A binder for this site on the DUF7674 family protein from Bacillales faced a mixed chemical problem: exposed hydrophobic side chains lay among glutamates, serines, glutamines and lysines. Covering such a surface means shielding the greasy parts from water while leaving the polar groups either solvated or paired with a partner.

Target sequence: MIQKHEVIDLFLSACPSYKERWLHFVSETYDDSEEHLPYIDVSDFAQHVDELYQQQKLTEFPMIFEVLEMLHINGDDYVKELTTIGFLESLQVVKFQAQLNI

The starting design was a helical minibinder of 65 residues: MVSEEEVEELVKEVERLAKEAGLSKKEVRFVKKQVRSWAAAGNRSKEEIREIARRRIEGMREGSQ

Folding the sequences together gives this model.
Amino acid sequence: MIQKHEVIDLFLSACPSYKERWLHFVSETYDDSEEHLPYIDVSDFAQHVDELYQQQKLTEFPMIFEVLEMLHINGDDYVKELTTIGFLESLQVVKFQAQLNI
Amino acid sequence: MVSEEEVEELVKEVERLAKEAGLSKKEVRFVKKQVRSWAAAGNRSKEEIREIARRRIEGMREGSQ
Repeated sequence: MIQKHEVIDLFLSACPSYKERWLHFVSETYDDSEEHLPYIDVSDFAQHVDELYQQQKLTEFPMIFEVLEMLHINGDDYVKELTTIGFLESLQVVKFQAQLNI
Repeated sequence: MVSEEEVEELVKEVERLAKEAGLSKKEVRFVKKQVRSWAAAGNRSKEEIREIARRRIEGMREGSQ
């Protein structure tokens, strides 16, 4: 099962445009030896996703959806909660359920 | 929908809950900032923001221990 500290790397893989923001965020938020706080990390990513949506930059969204599904299915209990309460609840403009094309 | 007075009331409540949960100064500052951001977006009621904040505080507490 996917564990809490693996989550942000999966988002980075799905969303390469986040890398620059991520490096800046880390430099401002943590010292070199400090353990990362998953709720803070995924909330910053959620802001990036909201900004992409507002700018109509949607090319990375399919892979972001794939990661969200994988986290929901294959995450441990903590990761499943982090995905919903940490990431999805942090989104202010993006409604992923409404964005799915079926 | 959430007035400025309601936002400040909610931020104080969330700060208290976060401190009682044993969250660090960084974590408390983060949760307060999130409450303000959610209120500013205007797409959630005061009660929705309170509930999300409570669940987030609990999740952060579990991850910090």

The structures here were modeled and the outcomes computed, so every effect on binding is a prediction, not a measurement. Each candidate was built on the best design so far, the incumbent, and compared with it.

The first candidate, F30Y, was predicted to leave the stability of the complex about unchanged, and the starting design stayed. Phe30, on binder helix 2, lay against the target's Tyr39, Ile40 and Ser43. Tyrosine kept the Ile40 and Ser43 contacts but lost Tyr39, so the added hydroxyl seemed to be tolerated without offering any net benefit.

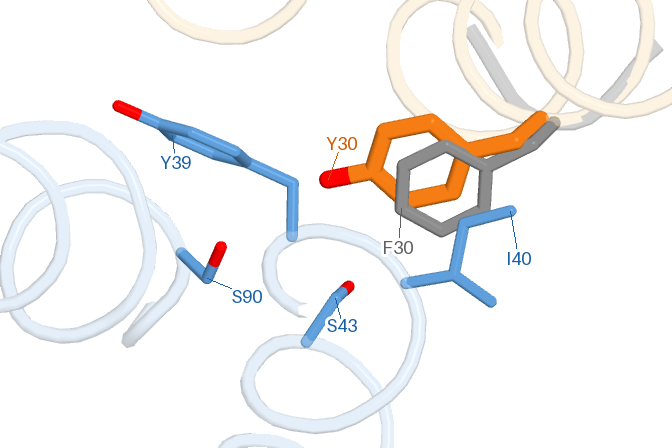
F30Y is shown with the old side chain in gray, the new one in orange, and target residues Tyr39, Ile40, Ser43 and Ser90 in blue. Here and below, any dashes link polar atoms that lie close in one sampled model; a bond that most other predictions lack is treated as absent in the text.

E62K was favored by the calculation and became the incumbent. Glu62, on binder helix 3, had held its negative charge near the target's Glu81, whereas lysine formed a salt bridge with that residue. Turning a repulsion into an attraction was the likely source of the gain.

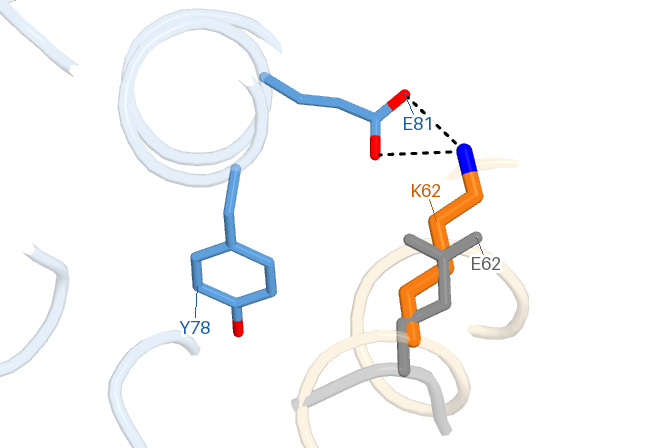
E62K is shown beside target residues Tyr78 and Glu81.

N43Q made little difference to the calculation and was not kept. In the binder's loop, Asn43 had hydrogen-bonded to the backbone of target Gln92. The longer glutamine only grazed that residue, but binder Ala41 gained a contact with it, which may have offset the lost bond.

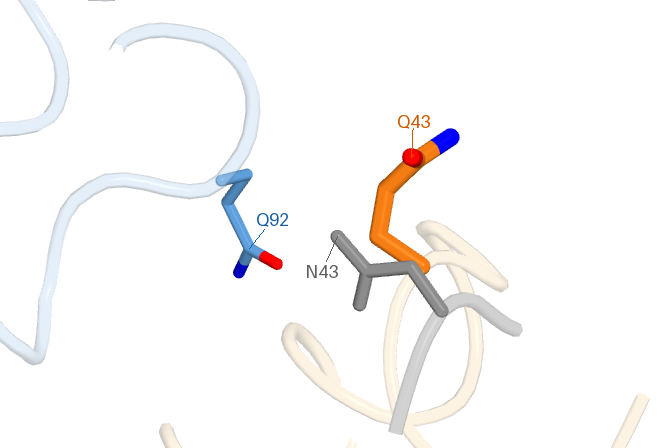
N43Q is shown with target residue Gln92.

W38F was predicted to stabilize the complex and was carried forward with E62K. Trp38, on binder helix 2, had rested against target Gln92, and phenylalanine touched Ser90 as well. The smaller ring may have fitted this stretch of the target more closely than the bulky indole.

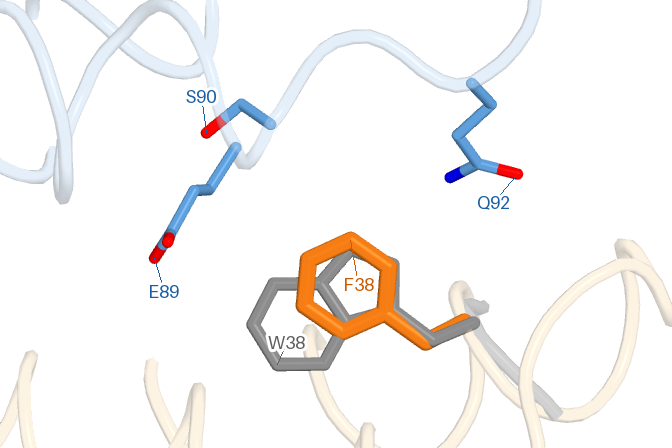
W38F is shown near target residues Glu89, Ser90 and Gln92.

R44N/G59K was expected to be a much weaker binder and was dropped. Arg44, in the binder's loop, had hydrogen-bonded to the backbone of target Glu89 and Leu91, while asparagine found no lasting partner. On helix 3, where glycine had made only marginal contact, Lys59 lay against target Tyr39 and Ile85 and paired with Glu81. Binder Lys62 meanwhile lost Glu81 and Tyr78, suggesting competition between the lysines, and binder Ser37 lost its hydrogen bond to target Gln92. Either change could have contributed.

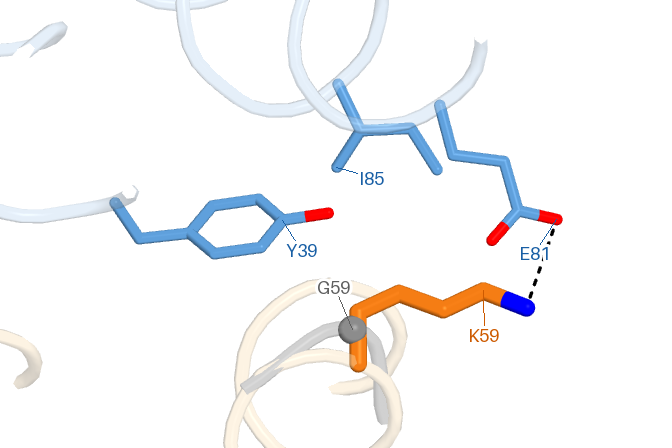
G59K is shown among target residues Tyr39, Glu81 and Ile85.

The calculation disfavored Q34I/A41Q, so the incumbent stood. Both changes lay on binder helix 2. Gln34 had brushed the target's Ser43, Gln47 and Ser90, isoleucine brushed only Ser43, and Gln41 touched target Gln92 as alanine had. However, binder Ser37 lost its bond to Gln92, and Phe38 came away from Ser90 and Gln92. Crowding by the larger Gln41 was possible, though neither change was isolated.

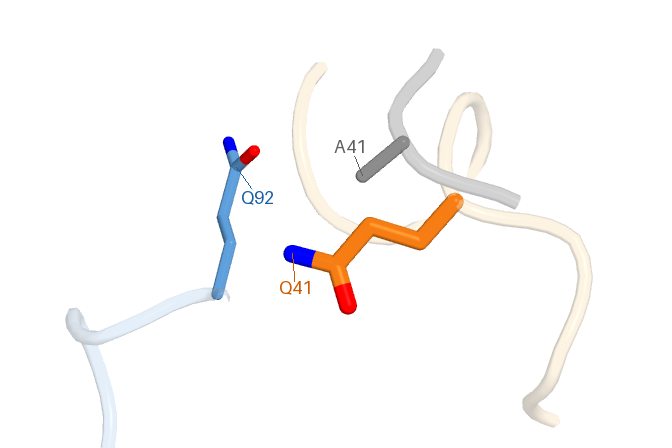
A41Q is shown next to target residue Gln92.

K19R/R56M was expected to be a stronger binder, and both changes entered the incumbent. Position 19, on binder helix 1, had no persistent contact with the target either way. On helix 3, Arg56 had hydrogen-bonded to target Ser43 and Ser90 and the backbone of Ile85 and Gly86, whereas methionine nestled against Tyr39 and Ile85.

Binder Arg44 and Arg55 also gained salt bridges to target Glu89 and Glu81, respectively, while Phe38 lost its contacts and Asn43 its backbone bond. Burying a charge is costly even when it makes hydrogen bonds, so a neutral chain plausibly suited this spot, but the effect of R56M was not separated from that of K19R.

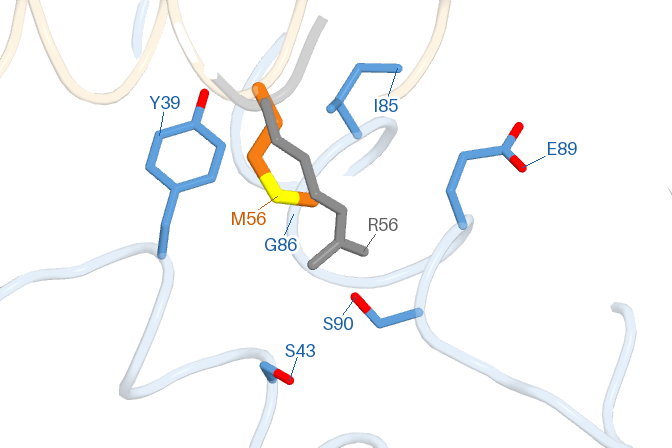
R56M is shown with target residues Tyr39, Ser43, Ile85, Gly86, Glu89 and Ser90.

R44A was predicted to destabilize the complex severely and was rejected. The binder's loop arginine had engaged target Glu89 through both a backbone hydrogen bond and a salt bridge, and alanine supplied neither. Binder Ser37 also lost target Gln92. Binder Arg55 switched from Glu81 to Glu89 and Lys62 paired with Glu81, without rescuing the result. This single change indicated that Arg44 was valuable despite the nearby positive charge of target Lys95.

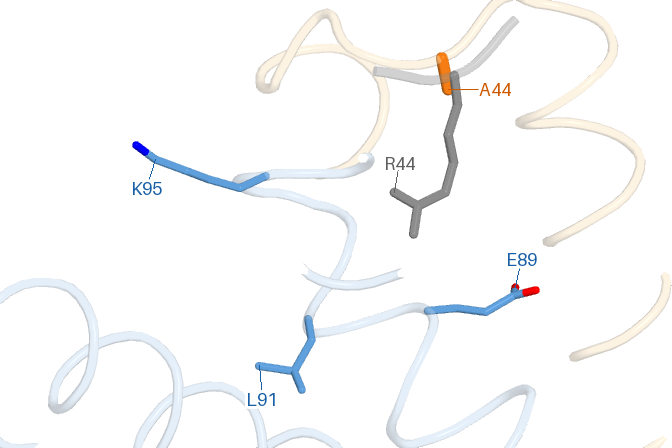
R44A is shown beside target residues Glu89, Leu91 and Lys95.

M56L was disfavored by the calculation, and methionine stayed. Both side chains reached from binder helix 3 to the target's Tyr39 and Ile85, so the contacts did not explain the difference. Perhaps the branched leucine adapted less readily to the space than flexible methionine.

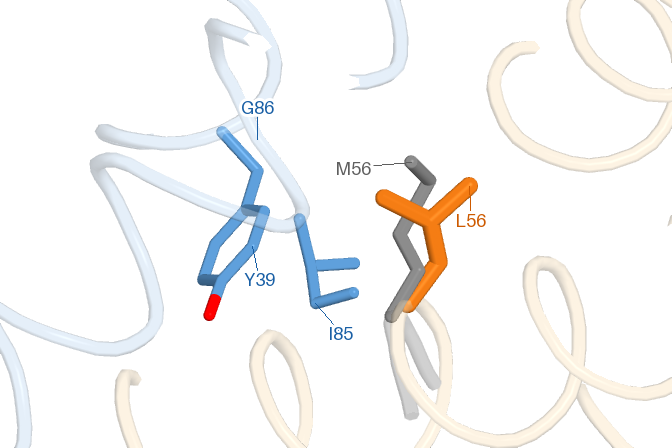
M56L is shown near target residues Tyr39, Ile85 and Gly86.

K26F/F30Y was expected to bind far more weakly and was discarded. Lys26, on binder helix 2, had hydrogen-bonded to the backbone of target Thr29, paired with Glu34 and laid its carbon chain along Leu37 and Ile40. Phenylalanine touched Thr29, Leu37 and Ile40 but could not replace the polar links. Binder Tyr30 gained a hydrogen bond to target Ser43, while it and Met56 lost Tyr39. Since F30Y alone had been neutral in the starting design, suspicion fell mainly on K26F.

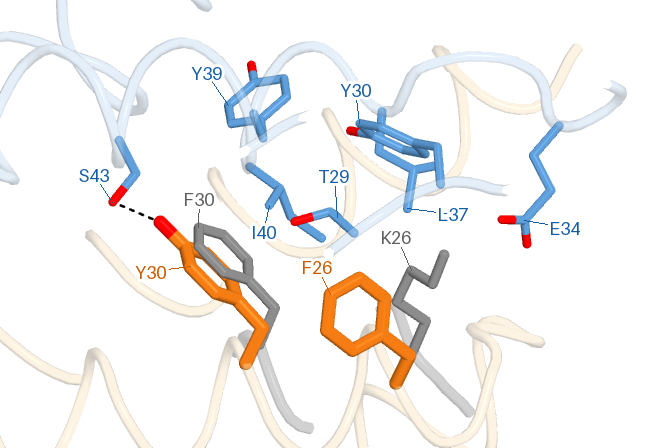
K26F/F30Y is shown with target residues including Thr29, Glu34, Leu37, Tyr39, Ile40 and Ser43.

The calculation strongly disfavored R44H/I52Y, and neither change was kept. Histidine in the binder's loop lost the hold that arginine had on target Glu89. On helix 3, Ile52 had rested against Glu89, whereas tyrosine only skimmed it and Val93. The binder also moved on the target, and its Ser37 and Arg55 lost their previous partners. The result resembled R44A, although the bulkier Tyr52 could have added to the cost.

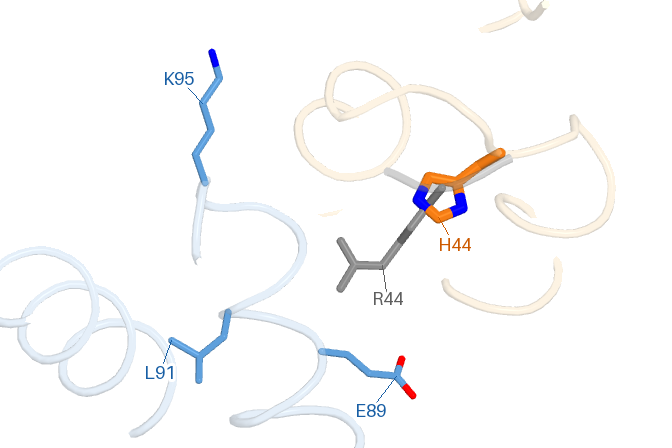
R44H is shown alongside target residues Glu89, Leu91 and Lys95.

Q34D was predicted to destabilize the complex greatly, leaving the incumbent in place. By this stage Gln34, on binder helix 2, was hydrogen-bonded to target Ser90. Aspartate made only glancing contact with Ser43 and Ser90. It was probably too short to keep the bond, and it brought negative charge toward an already acidic surface.

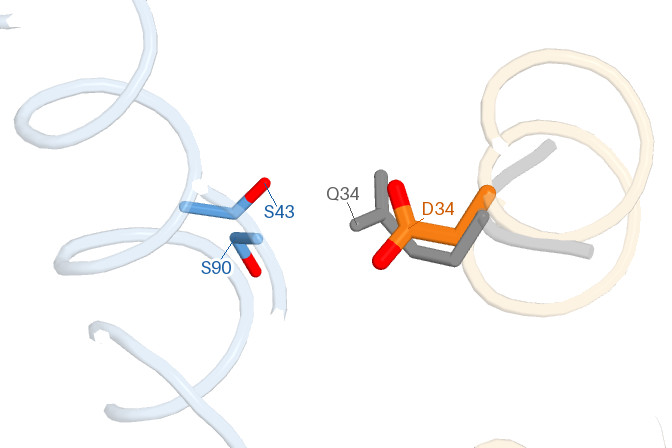
Q34D is shown with target residues Ser43 and Ser90.

K12R/F30H was expected to bind about as well as the incumbent and was not adopted. Position 12, on binder helix 1, stayed out of the interface. His30 retained target Ile40 but lost Tyr39 and Ser43, while binder Ile52 picked up target Ile85. Together with F30Y, this suggested that a flat ring could serve here even when fairly polar.

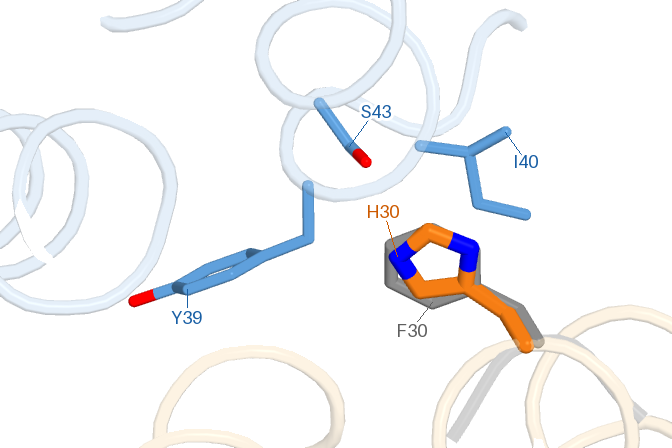
F30H is shown beside target residues Tyr39, Ile40 and Ser43.

I52V/M56Q came out roughly level in the calculation, so the incumbent remained. On binder helix 3, valine preserved the contact with target Glu89. Gln56 gave up target Tyr39 but still lay against Ile85 and hydrogen-bonded to its backbone, and binder Lys62 replaced Arg55 as the partner of target Glu81. Glutamine, uncharged and similar in reach to methionine, may have traded some packing for a polar bond.

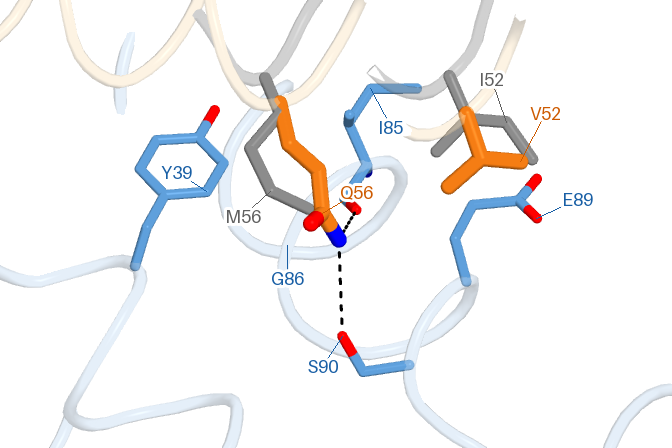
I52V/M56Q is shown among target residues Tyr39, Ile85, Gly86, Glu89 and Ser90.

K33F was expected to be a weaker binder and was set aside. Lys33, on binder helix 2, had only just reached target Gln47, and phenylalanine made no consistent contact at all. The hydrogen bond from binder Ser37 to target Gln92 disappeared too, so the cost may have been indirect.

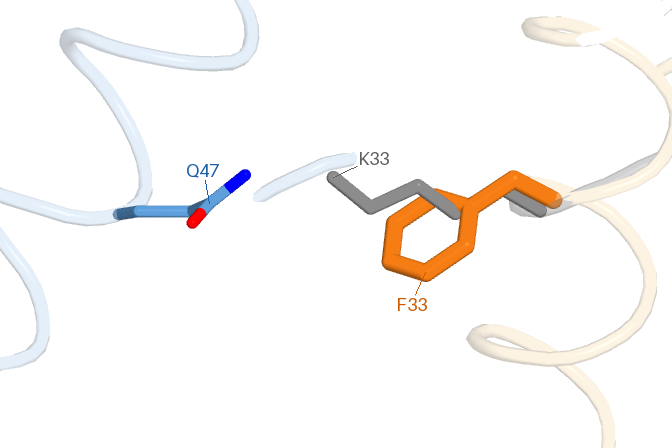
K33F is shown near target residue Gln47.

F30T was heavily disfavored by the calculation and was not retained. Threonine touched target Ile40 but not Tyr39 or Ser43, and binder Lys26, a helical turn away, lost its contact with target Leu37 and Ile40. Histidine had also touched only Ile40 without a penalty, so the likelier problems were the missing ring and the disturbed neighbor.

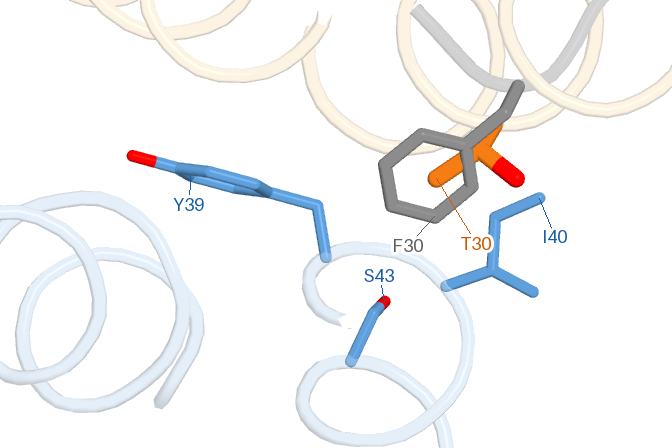
F30T is shown with target residues Tyr39, Ile40 and Ser43.

F30I was predicted to destabilize the complex sharply, and binder Phe30 stayed. The candidate could not be placed reliably on the target, so what became of the contacts with target Tyr39, Ile40 and Ser43 was unknown. Hydrophobicity alone seemed insufficient. Like threonine, isoleucine branches close to the backbone and cannot present a flat face.

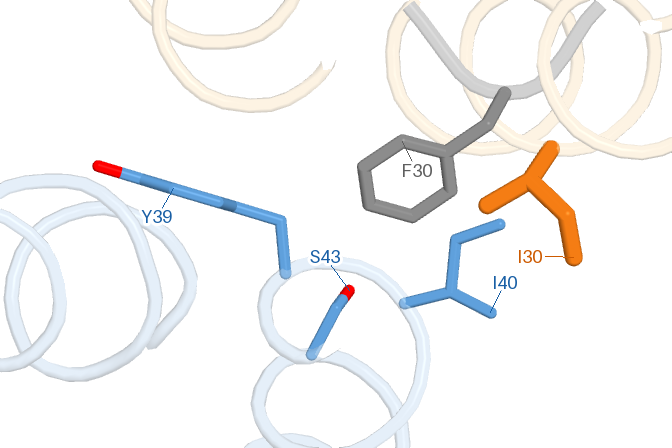
F30I is shown alongside target residues Tyr39, Ile40 and Ser43.

A much weaker binder was expected from E27D/S37Q, which was dropped. On binder helix 2, aspartate kept the contact that Glu27 had made with target Leu37. Glutamine at binder position 37 lost serine's hydrogen bond to target Gln92 and scarcely met that residue. That was the visible loss, but the two changes were not tested apart.

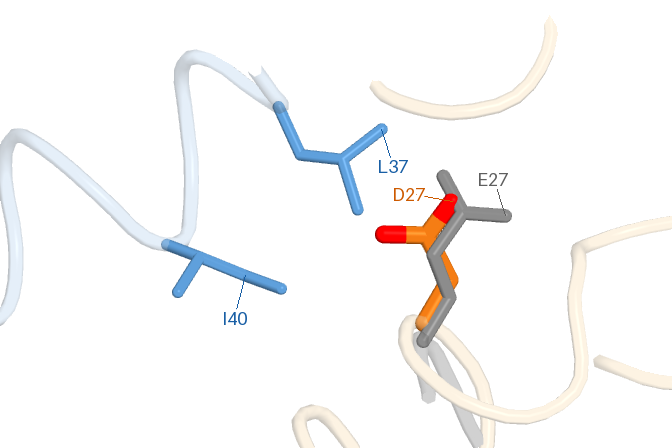
E27D is shown next to target residues Leu37 and Ile40.

E27L was disfavored by the calculation, and the glutamate was kept. Leucine, on binder helix 2, retained target Leu37 and added Ile40, so the contacts did not account for the result. The binder's glutamate may have been useful in balancing the many positive charges on its own helix.

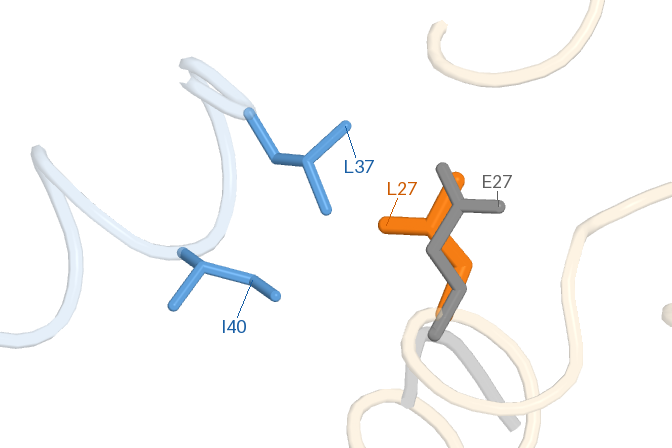
E27L is shown with target residues Leu37 and Ile40.

The best design overall carried K19R/W38F/R56M/E62K. It was expected to be a far stronger binder than the start, and its interface was modeled with confidence.

Final sequence: MVSEEEVEELVKEVERLAREAGLSKKEVRFVKKQVRSFAAAGNRSKEEIREIARRMIEGMRKGSQ

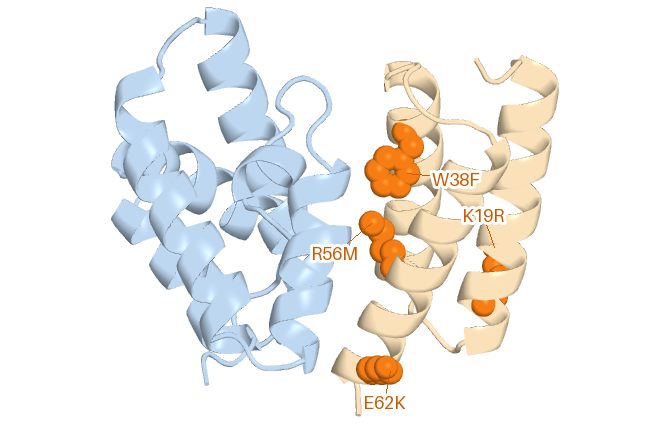
The whole final complex is shown with the target in pale blue, the binder in pale orange, and side chains that differ from the start as orange spheres.

Taken together, the predictions favored uncharged side chains over the target's Tyr39, Ile40 and Ile85, surrounded by well-matched polar groups. Binder position 30 called for an aromatic ring, with phenylalanine retained and tyrosine or histidine tolerated. Position 56 appeared to suit a long, flexible, neutral residue such as methionine or glutamine, while binder Met60 added cover for Tyr39. At position 38, phenylalanine was preferred to tryptophan, although its contacts did not persist.

Around that center, the calculation favored positive charge facing the target's glutamates: binder Lys26 at Glu34, Arg44 at Glu89, and Arg55 or Lys62 at Glu81. In the final model Arg55 held that bridge, and Lys62 lay against target Tyr78. Neutral hydrogen bonds ran from binder Gln34 to target Ser90 and from binder Ser37 to target Gln92, and every candidate seen to lose the latter was disfavored.

The predictions argued against shortening binder Arg44, placing acidic residues at 34 or 62, and using threonine or isoleucine at 30 or leucine at 56. They also gave no support to swapping the charged residues at 26, 27 or 33 for hydrophobic ones, even where the new side chain touched more of the target.